# Mutating a minibinder against L-rhamnose mutarotase

Target, L-rhamnose mutarotase: MTNPMNPEHPTKQRVCFLLQVKPDRLHEYRRRHAAVWPDMIAALQRTGWHNYSLFLTPSGQLIGYLETNDFQLAQTRMRYEPINALWQSEMKDFFVQTTSKDPDQLMSPLDEVFHID

Starting binder: RKKYKLVETEQKATYKNSKGETKEATATIPYYVDEDGDDDDDVEVKLTEDPDGKKKVVIIKGDKSYSVSYEEFEAMQ

Modelled complex:
């Protein structure tokens, strides 16, 4: 069945990604996300990050899930939000990745292999 | 002569951190601007990067987007 319930938005994209948080920084990472800046939340909402959840395993795997009309658009608009530049700068050192890229540049979508509404 | 010129724009934001301290951020963000000022209001042209660090241009119309490489975009204008 491929009959979407919203014909003006015939396809909503589900996005899932995986990042790795440094195991010795997990407690602080959780503390920071218990009180995400209101202006950062507003930026997520206005740039199209809907139903956005982050899940963290005991070993520091970070699973992100969101729904959006266009993930490239959502990411591109977020990169042009000044609050996001600051947020990414504060979050960068939590992640194992050693490149100079910000964490939100490493959100590669996983393949969706099953879905039910 | 190119239709879009890439300019850098300084952006400022303030926020309160988890300690309640007010902080300020400044970011310089490159923008494509229409040289003639006759830009279509429902079209945005943005410079960004793919995960490999290569520059790309994202063209946004309404709630949809598509991309071309930076080199291809510059050659086409």
């Amino acid at each position: 069945m491929t009959n979407p319930m919203n014909p003006e938005h015939p396809t909503k994209q589900r996005v899932c990604f995986l990042l790795q948080v440094k195991p010795d920084r997990l407690h602080e990472y959780r503390r920071r996300h218990a009180a995400v800046w209101p202006d950062m939340i507003a930026a997520l909402q206005r740039t199209g990050w809907h139903n956005y959840s982050l899940f963290l395993t005991p070993s520091g795997q970070l699973i992100g899930y969101l729904e959006t009309n266009d993930f490239q658009l959502a990411q591109t608009r977020m990169r042009y939000e000044p609050i996001n530049a600051l947020w990414q700068s504060e979050m960068k050192d939590f992640f194992v990745q050693t490149t100079s890229k910000d964490p939100d540049q490493l959100m590669s979508p996983l393949d969706e292999v099953f879905h039910i509404d | 002569r190119k239709k879009y010129k890439l300019v850098e724009t300084e952006q400022k934001a303030t926020y309160k951190n988890s300690k309640g301290e007010t902080k300020e951020a400044t970011a310089t963000i490159p923008y494509y601007v229409d040289e003639d000022g006759d830009d279509d209001d429902d079209v945005e042209v943005k410079l960004t990067e793919d995960p490999d660090g290569k520059k790309k241009v994202v063209i946004i119309k309404g709630d949809k987007s598509y991309s071309v490489s930076y080199e291809e975009f510059e050659a086409m204008q």

All structures and outcomes here come from computed predictions, not from measurements.

## Mutant 1

Changing binder Tyr31 to Asp, Thr48 to His, Gly53 to Asp and Ser67 to Leu is predicted to destabilize the complex. In the parent sequence, Tyr31 rests against target Tyr80 and Ser67 hydrogen-bonds to target Gln72, while the other two residues only graze the target. Losing the ring and the hydroxyl may be the cost, but the mutant cannot be placed reliably.

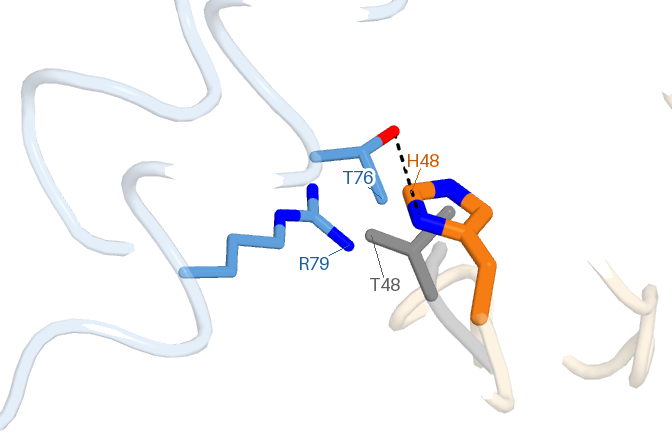
Thr48 to His near target Thr76 and Arg79, with the old side chain gray, the new one orange and target residues blue. In every panel, a dashed line is a polar contact in that particular model; the text goes by what most predictions agree on, which may be fewer bonds.

## Mutant 2

With Tyr15 to Asp and Tyr31 to Lys, predicted affinity decreases. Binder Tyr15 had covered target Trp37, Ile83 and Leu86, and Tyr31 had met target Tyr80. The new contacts are uncertain, but charged groups probably suit these largely nonpolar surfaces less well than rings do.

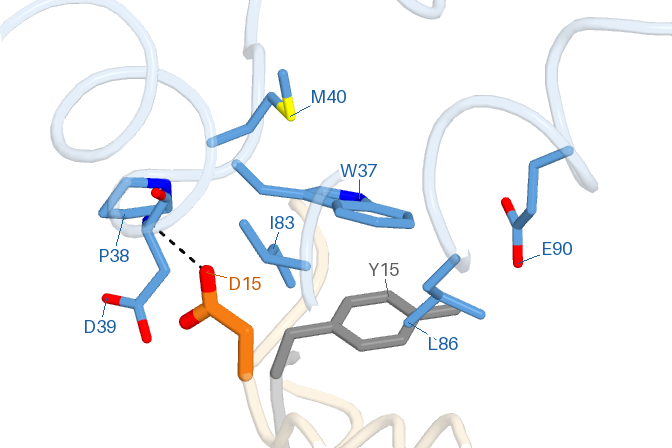
Tyr15 to Asp near target Trp37, Ile83 and Leu86.

## Mutant 3

Lys46 to Tyr, Thr48 to Tyr, Glu49 to Phe and Val58 to Ile together rank worse. In the parent sequence, Lys46 lies against target Thr76 and Tyr80, and Val58 against target Gln72 and Thr76. Three new rings on one strand may crowd this helix, though no dependable model of the complex confirms it.

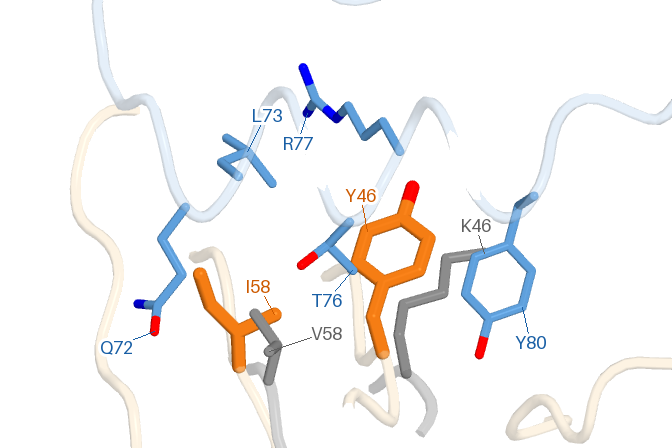
Lys46 to Tyr and Val58 to Ile near target Gln72, Thr76 and Tyr80.

## Mutant 4

Gln11 to Phe comes out behind. The glutamine touches target Pro82, and the mutant has no clear placement. Aromatic rings often pair well with proline, so that contact alone does not explain the loss.

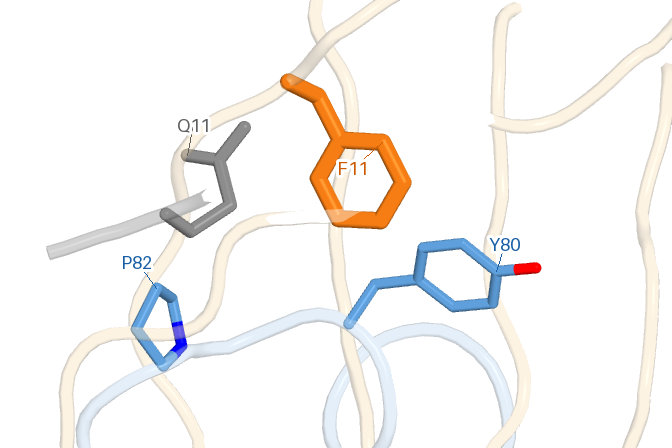
Gln11 to Phe, overlaid on the parent's pose, near target Tyr80 and Pro82.

## Mutant 5

Tyr15 to His, Ile29 to His, Pro30 to Ile and Ser65 to Ala leave predicted affinity about the same. The binder sits differently, with His15 touching and hydrogen-bonding to target Trp37. Binder positions 29 and 30 let go of target Tyr80, and position 65 loses its hydrogen bonds to target Asp70 and Gln72. The new arrangement may offset these losses, but the starting binder remains the parent sequence.

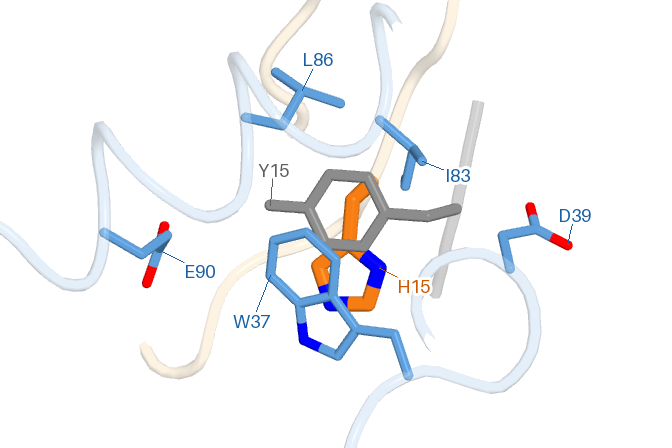
Tyr15 to His near target Trp37, Ile83 and Leu86.

## Mutant 6

Ala27 to Ile is predicted to stabilize the complex. Alanine hardly reaches target Ala85, whereas isoleucine nestles against both Pro82 and Ala85, suggesting that the larger nonpolar side chain fills spare room beside this helix. Binder Ser18 also gains a contact with target Ala35. This mutant becomes the parent sequence.

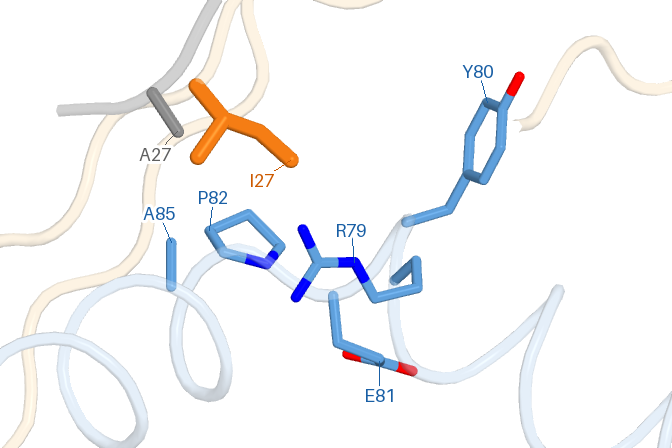
Ala27 to Ile near target Pro82 and Ala85.

## Mutant 7

Predicted affinity decreases sharply with Gln11 to Leu. The glutamine now only brushes target Tyr80 and Pro82, and the mutant cannot be positioned with confidence. Such light contacts do not account for so large a drop.

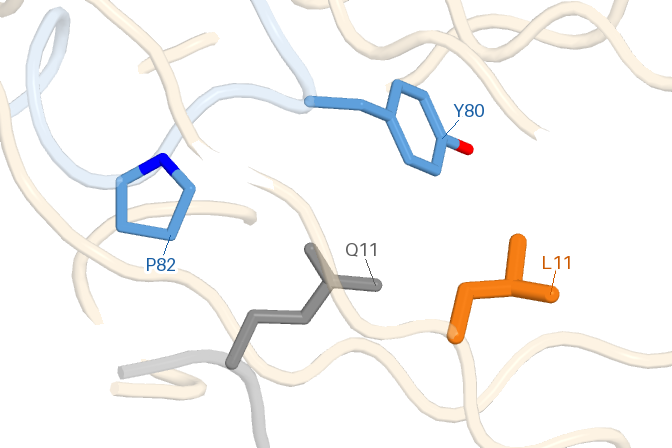
Gln11 to Leu, overlaid on the parent's pose, near target Tyr80 and Pro82.

## Mutant 8

Pairing Val58 to Asp with Ser67 to Ile ranks far worse. Binder Val58 had leaned on target Gln72 and Thr76, while Ser67 hydrogen-bonded to that same glutamine. The new geometry is uncertain, but aspartate may bury an unpaired charge, and an isoleucine side chain cannot form the hydrogen bond.

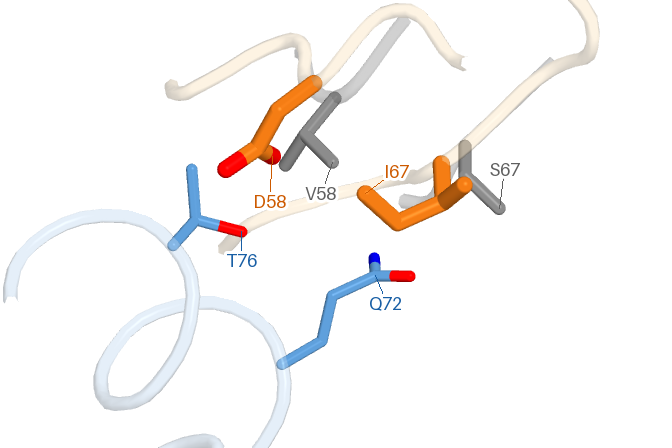
Val58 to Asp and Ser67 to Ile, overlaid on the parent's pose, near target Gln72 and Thr76.

## Mutant 9

Glu24 to Lys, Leu47 to Tyr, Glu49 to Ala and Asp50 to Asn come out far behind. In the parent sequence, Glu49 forms a salt bridge with target Lys101, and the Leu47 backbone hydrogen-bonds to target Tyr80. Alanine removes the charge pair, but with several mutations and no reliable structure, the cause remains open.

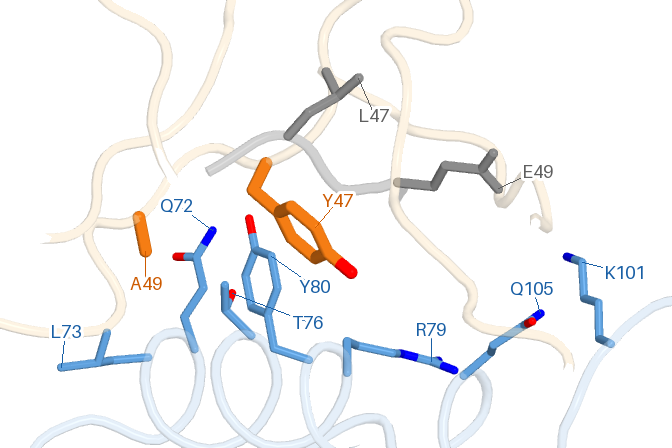
Leu47 to Tyr and Glu49 to Ala near target Tyr80 and Lys101.

## Mutant 10

With Gln11 to Leu, Ile27 to Phe, Ile29 to Arg and Lys46 to Asn, predicted affinity increases greatly. All four enter the parent sequence.

Binder Leu11 settles on target Tyr80 and Pro82, while Phe27 gives up Pro82 and spans target Ala85, Leu86 and Ser89. Binder Arg29 keeps isoleucine's contact with target Tyr80 and adds a salt bridge to target Asp102. It also lies along target Arg79 and hydrogen-bonds to its backbone, despite their like charges. Binder Asn46 stays against target Thr76 and Tyr80, adding a hydrogen bond to the latter.

Leu11 was harmful alone, so its effect appears to depend on its neighbors, perhaps on position 27 vacating target Pro82. No single mutation can take the credit.

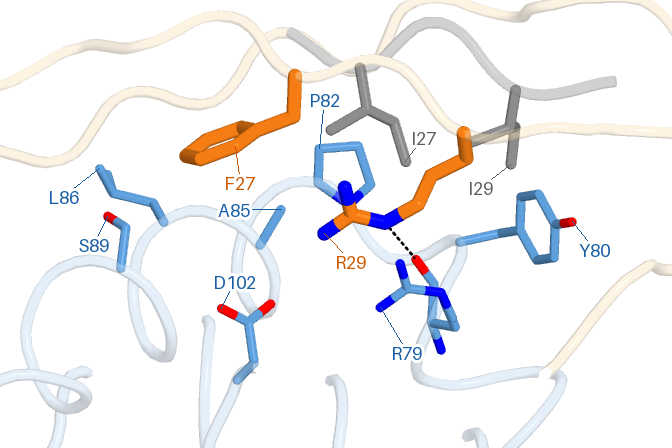
Ile27 to Phe and Ile29 to Arg near target Arg79, Tyr80, Ala85, Leu86 and Asp102.

## Mutant 11

Phe27 to Asn is predicted to destabilize the complex. Asparagine hydrogen-bonds to the backbone of target Arg79 but abandons Ala85, Leu86 and Ser89, and binder Arg29 loses its salt bridge to target Asp102. The polar contact apparently does not repay these losses.

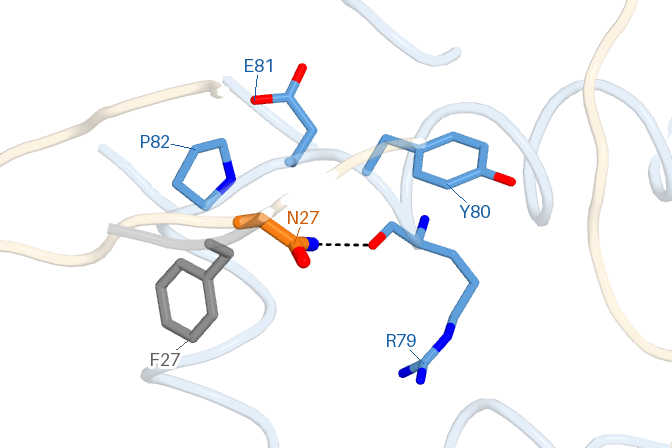
Phe27 to Asn, with the parent overlaid on the new pose, near target Arg79, Tyr80 and Pro82.

## Mutant 12

Glu44 to Asp with Thr48 to Ile comes out ahead in the prediction, and both are carried forward. Binder Ile48 reaches target Thr76, where threonine had no lasting contact. The shorter Asp44 loses the salt bridge to target Arg77, and binder Asn46 loses its hydrogen bond to target Tyr80. Added nonpolar contact may outweigh those polar links, although neither mutation is tested alone.

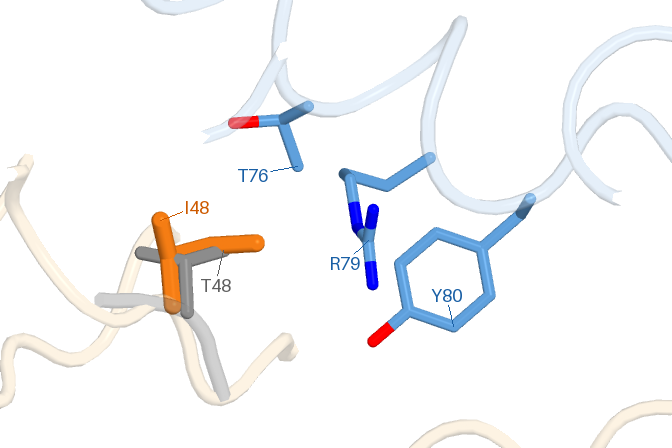
Thr48 to Ile near target Thr76, Arg79 and Tyr80.

## Mutant 13

Changing Phe27 to Ile ranks far worse. Isoleucine touches target Tyr80, Pro82 and Ala85 but misses Leu86 and Ser89, and binder Ala13 also slips off target Leu86. Although isoleucine improved on alanine earlier, this parent sequence seems to need the ring's reach as well as its nonpolar character.

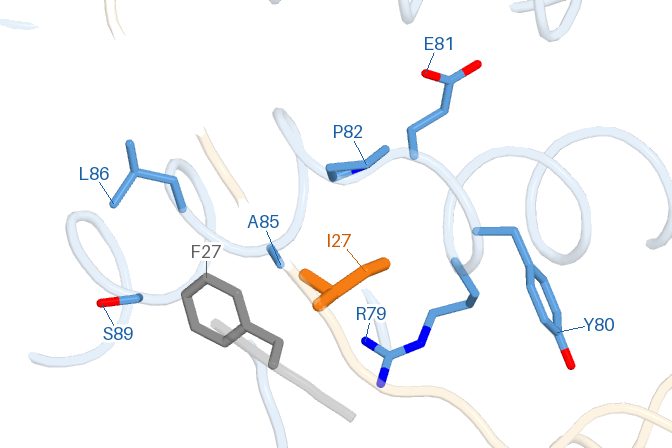
Phe27 to Ile near target Pro82, Ala85, Leu86 and Ser89.

## Mutant 14

Arg29 to His and Asp52 to Met are predicted to destabilize the complex severely. Binder Asp52 only skims target Lys101, whereas Arg29 engages target Arg79, Tyr80 and Asp102. The shorter, mostly neutral histidine is therefore the likelier cause, though the mutant's own contacts are unresolved.

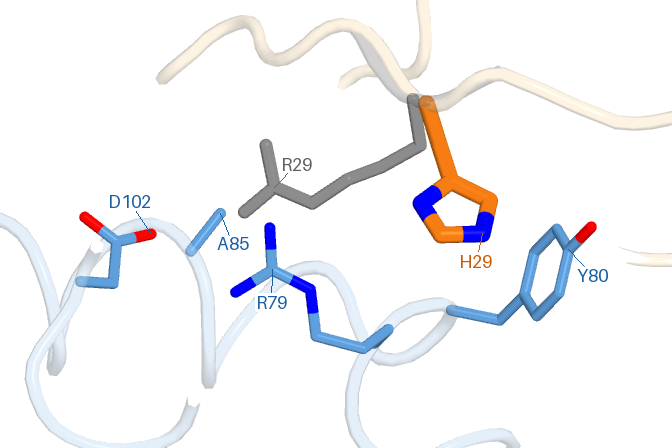
Arg29 to His near target Arg79, Tyr80 and Asp102.

## Mutant 15

After Thr14 to Lys, Arg29 to Glu, Asn46 to Phe and Val58 to Glu, predicted affinity decreases steeply. No trustworthy arrangement emerges. In the old one, binder Glu29 would face the like charge of target Asp102, and Glu58 would put a charge where valine meets target Gln72 and Thr76. Either could contribute, as could the bulk of Phe46.

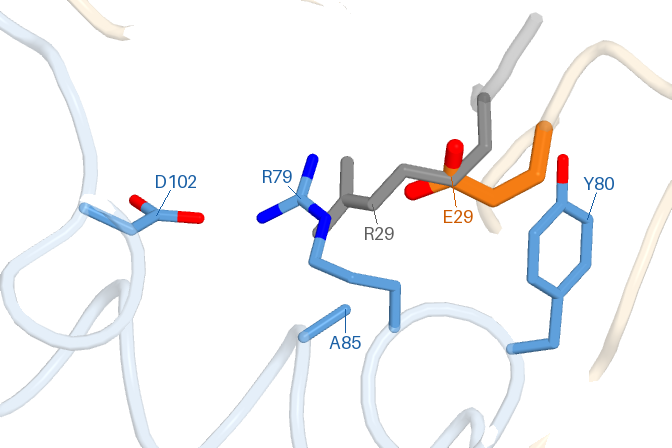
Arg29 to Glu near target Arg79, Tyr80 and Asp102.

## Mutant 16

The combination of Phe27 to Ile, Ile48 to Met, Asp50 to Ile and Ile60 to Arg comes out far behind. Arginine may fit poorly where binder Ile60 covered target Leu73 and Thr76, but the mutant's placement is uncertain. Since Ile27 alone already causes a large loss, little can be concluded about the other mutations.

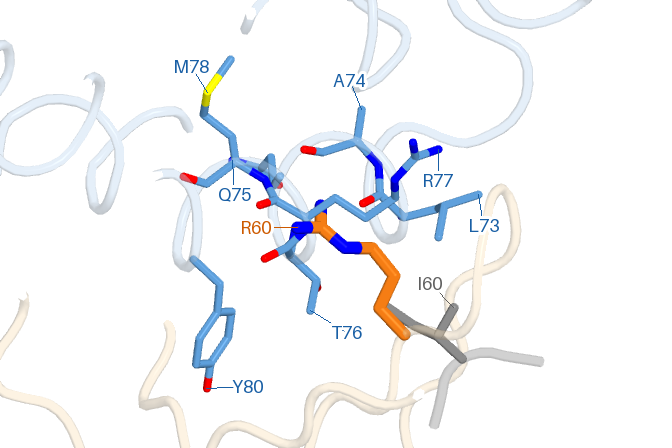
Ile60 to Arg, overlaid on the parent's pose, near target Leu73 and Thr76.

## Mutant 17

Gly53 to Gln ranks far worse. Both residues make only glancing contact with target Lys101, but the backbone of binder Pro51 loses its hydrogen bond to that lysine. Glycine may permit a backbone shape that holds the adjoining loop in place.

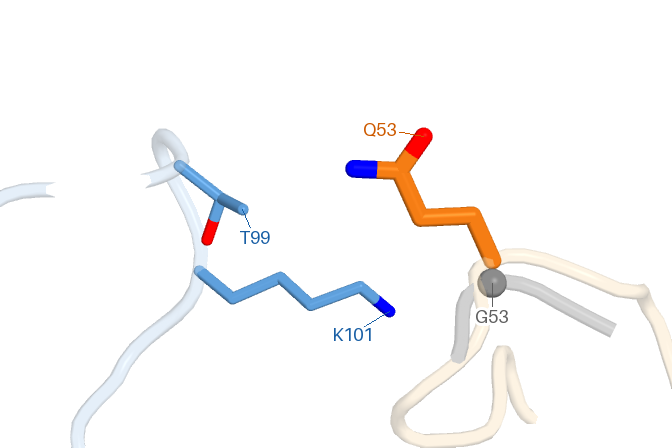
Gly53 to Gln near target Thr99 and Lys101.

## The best design and what the target wants

Mutant 12 is the best overall, ranking far better than the start, with a confidently predicted interface. It carries Gln11 to Leu, Ala27 to Phe, Ile29 to Arg, Glu44 to Asp, Lys46 to Asn and Thr48 to Ile.

Final binder: RKKYKLVETELKATYKNSKGETKEATFTRPYYVDEDGDDDDDVDVNLIEDPDGKKKVVIIKGDKSYSVSYEEFEAMQ

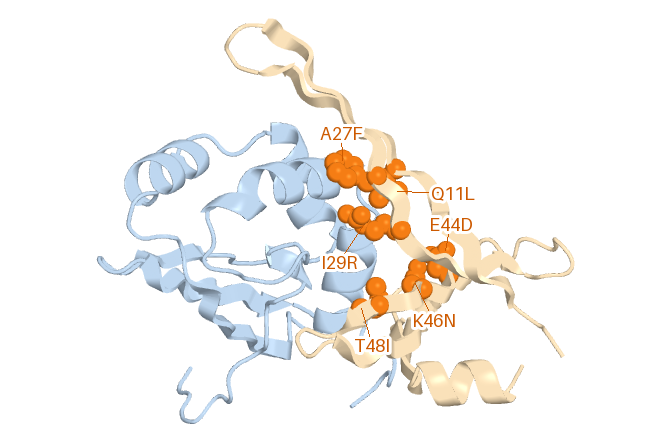
The final complex, with the target pale blue, the binder pale orange and side chains that differ from the start as orange spheres.

The predictions favor nonpolar coverage of the target's helices. The clearest case is binder Phe27, against target Ala85, Leu86 and Ser89. Binder Leu11, Tyr31 and Asn46 gather around target Tyr80, and Tyr15 meets target Trp37. Branched nonpolar side chains at binder positions 48, 58 and 60 cover target Thr76.

The favored design also has polar anchors, though none is tested alone: a long, positive side chain at binder position 29 for target Asp102, and serines at 65 and 67 for target Gln72.

The predictions disfavor replacing Phe27 with Ile or Asn, replacing Gly53 with Gln, and making position 11 hydrophobic on its own. Less directly, the combined mutants argue against acidic residues at position 58 and against trading the interface tyrosines for charges.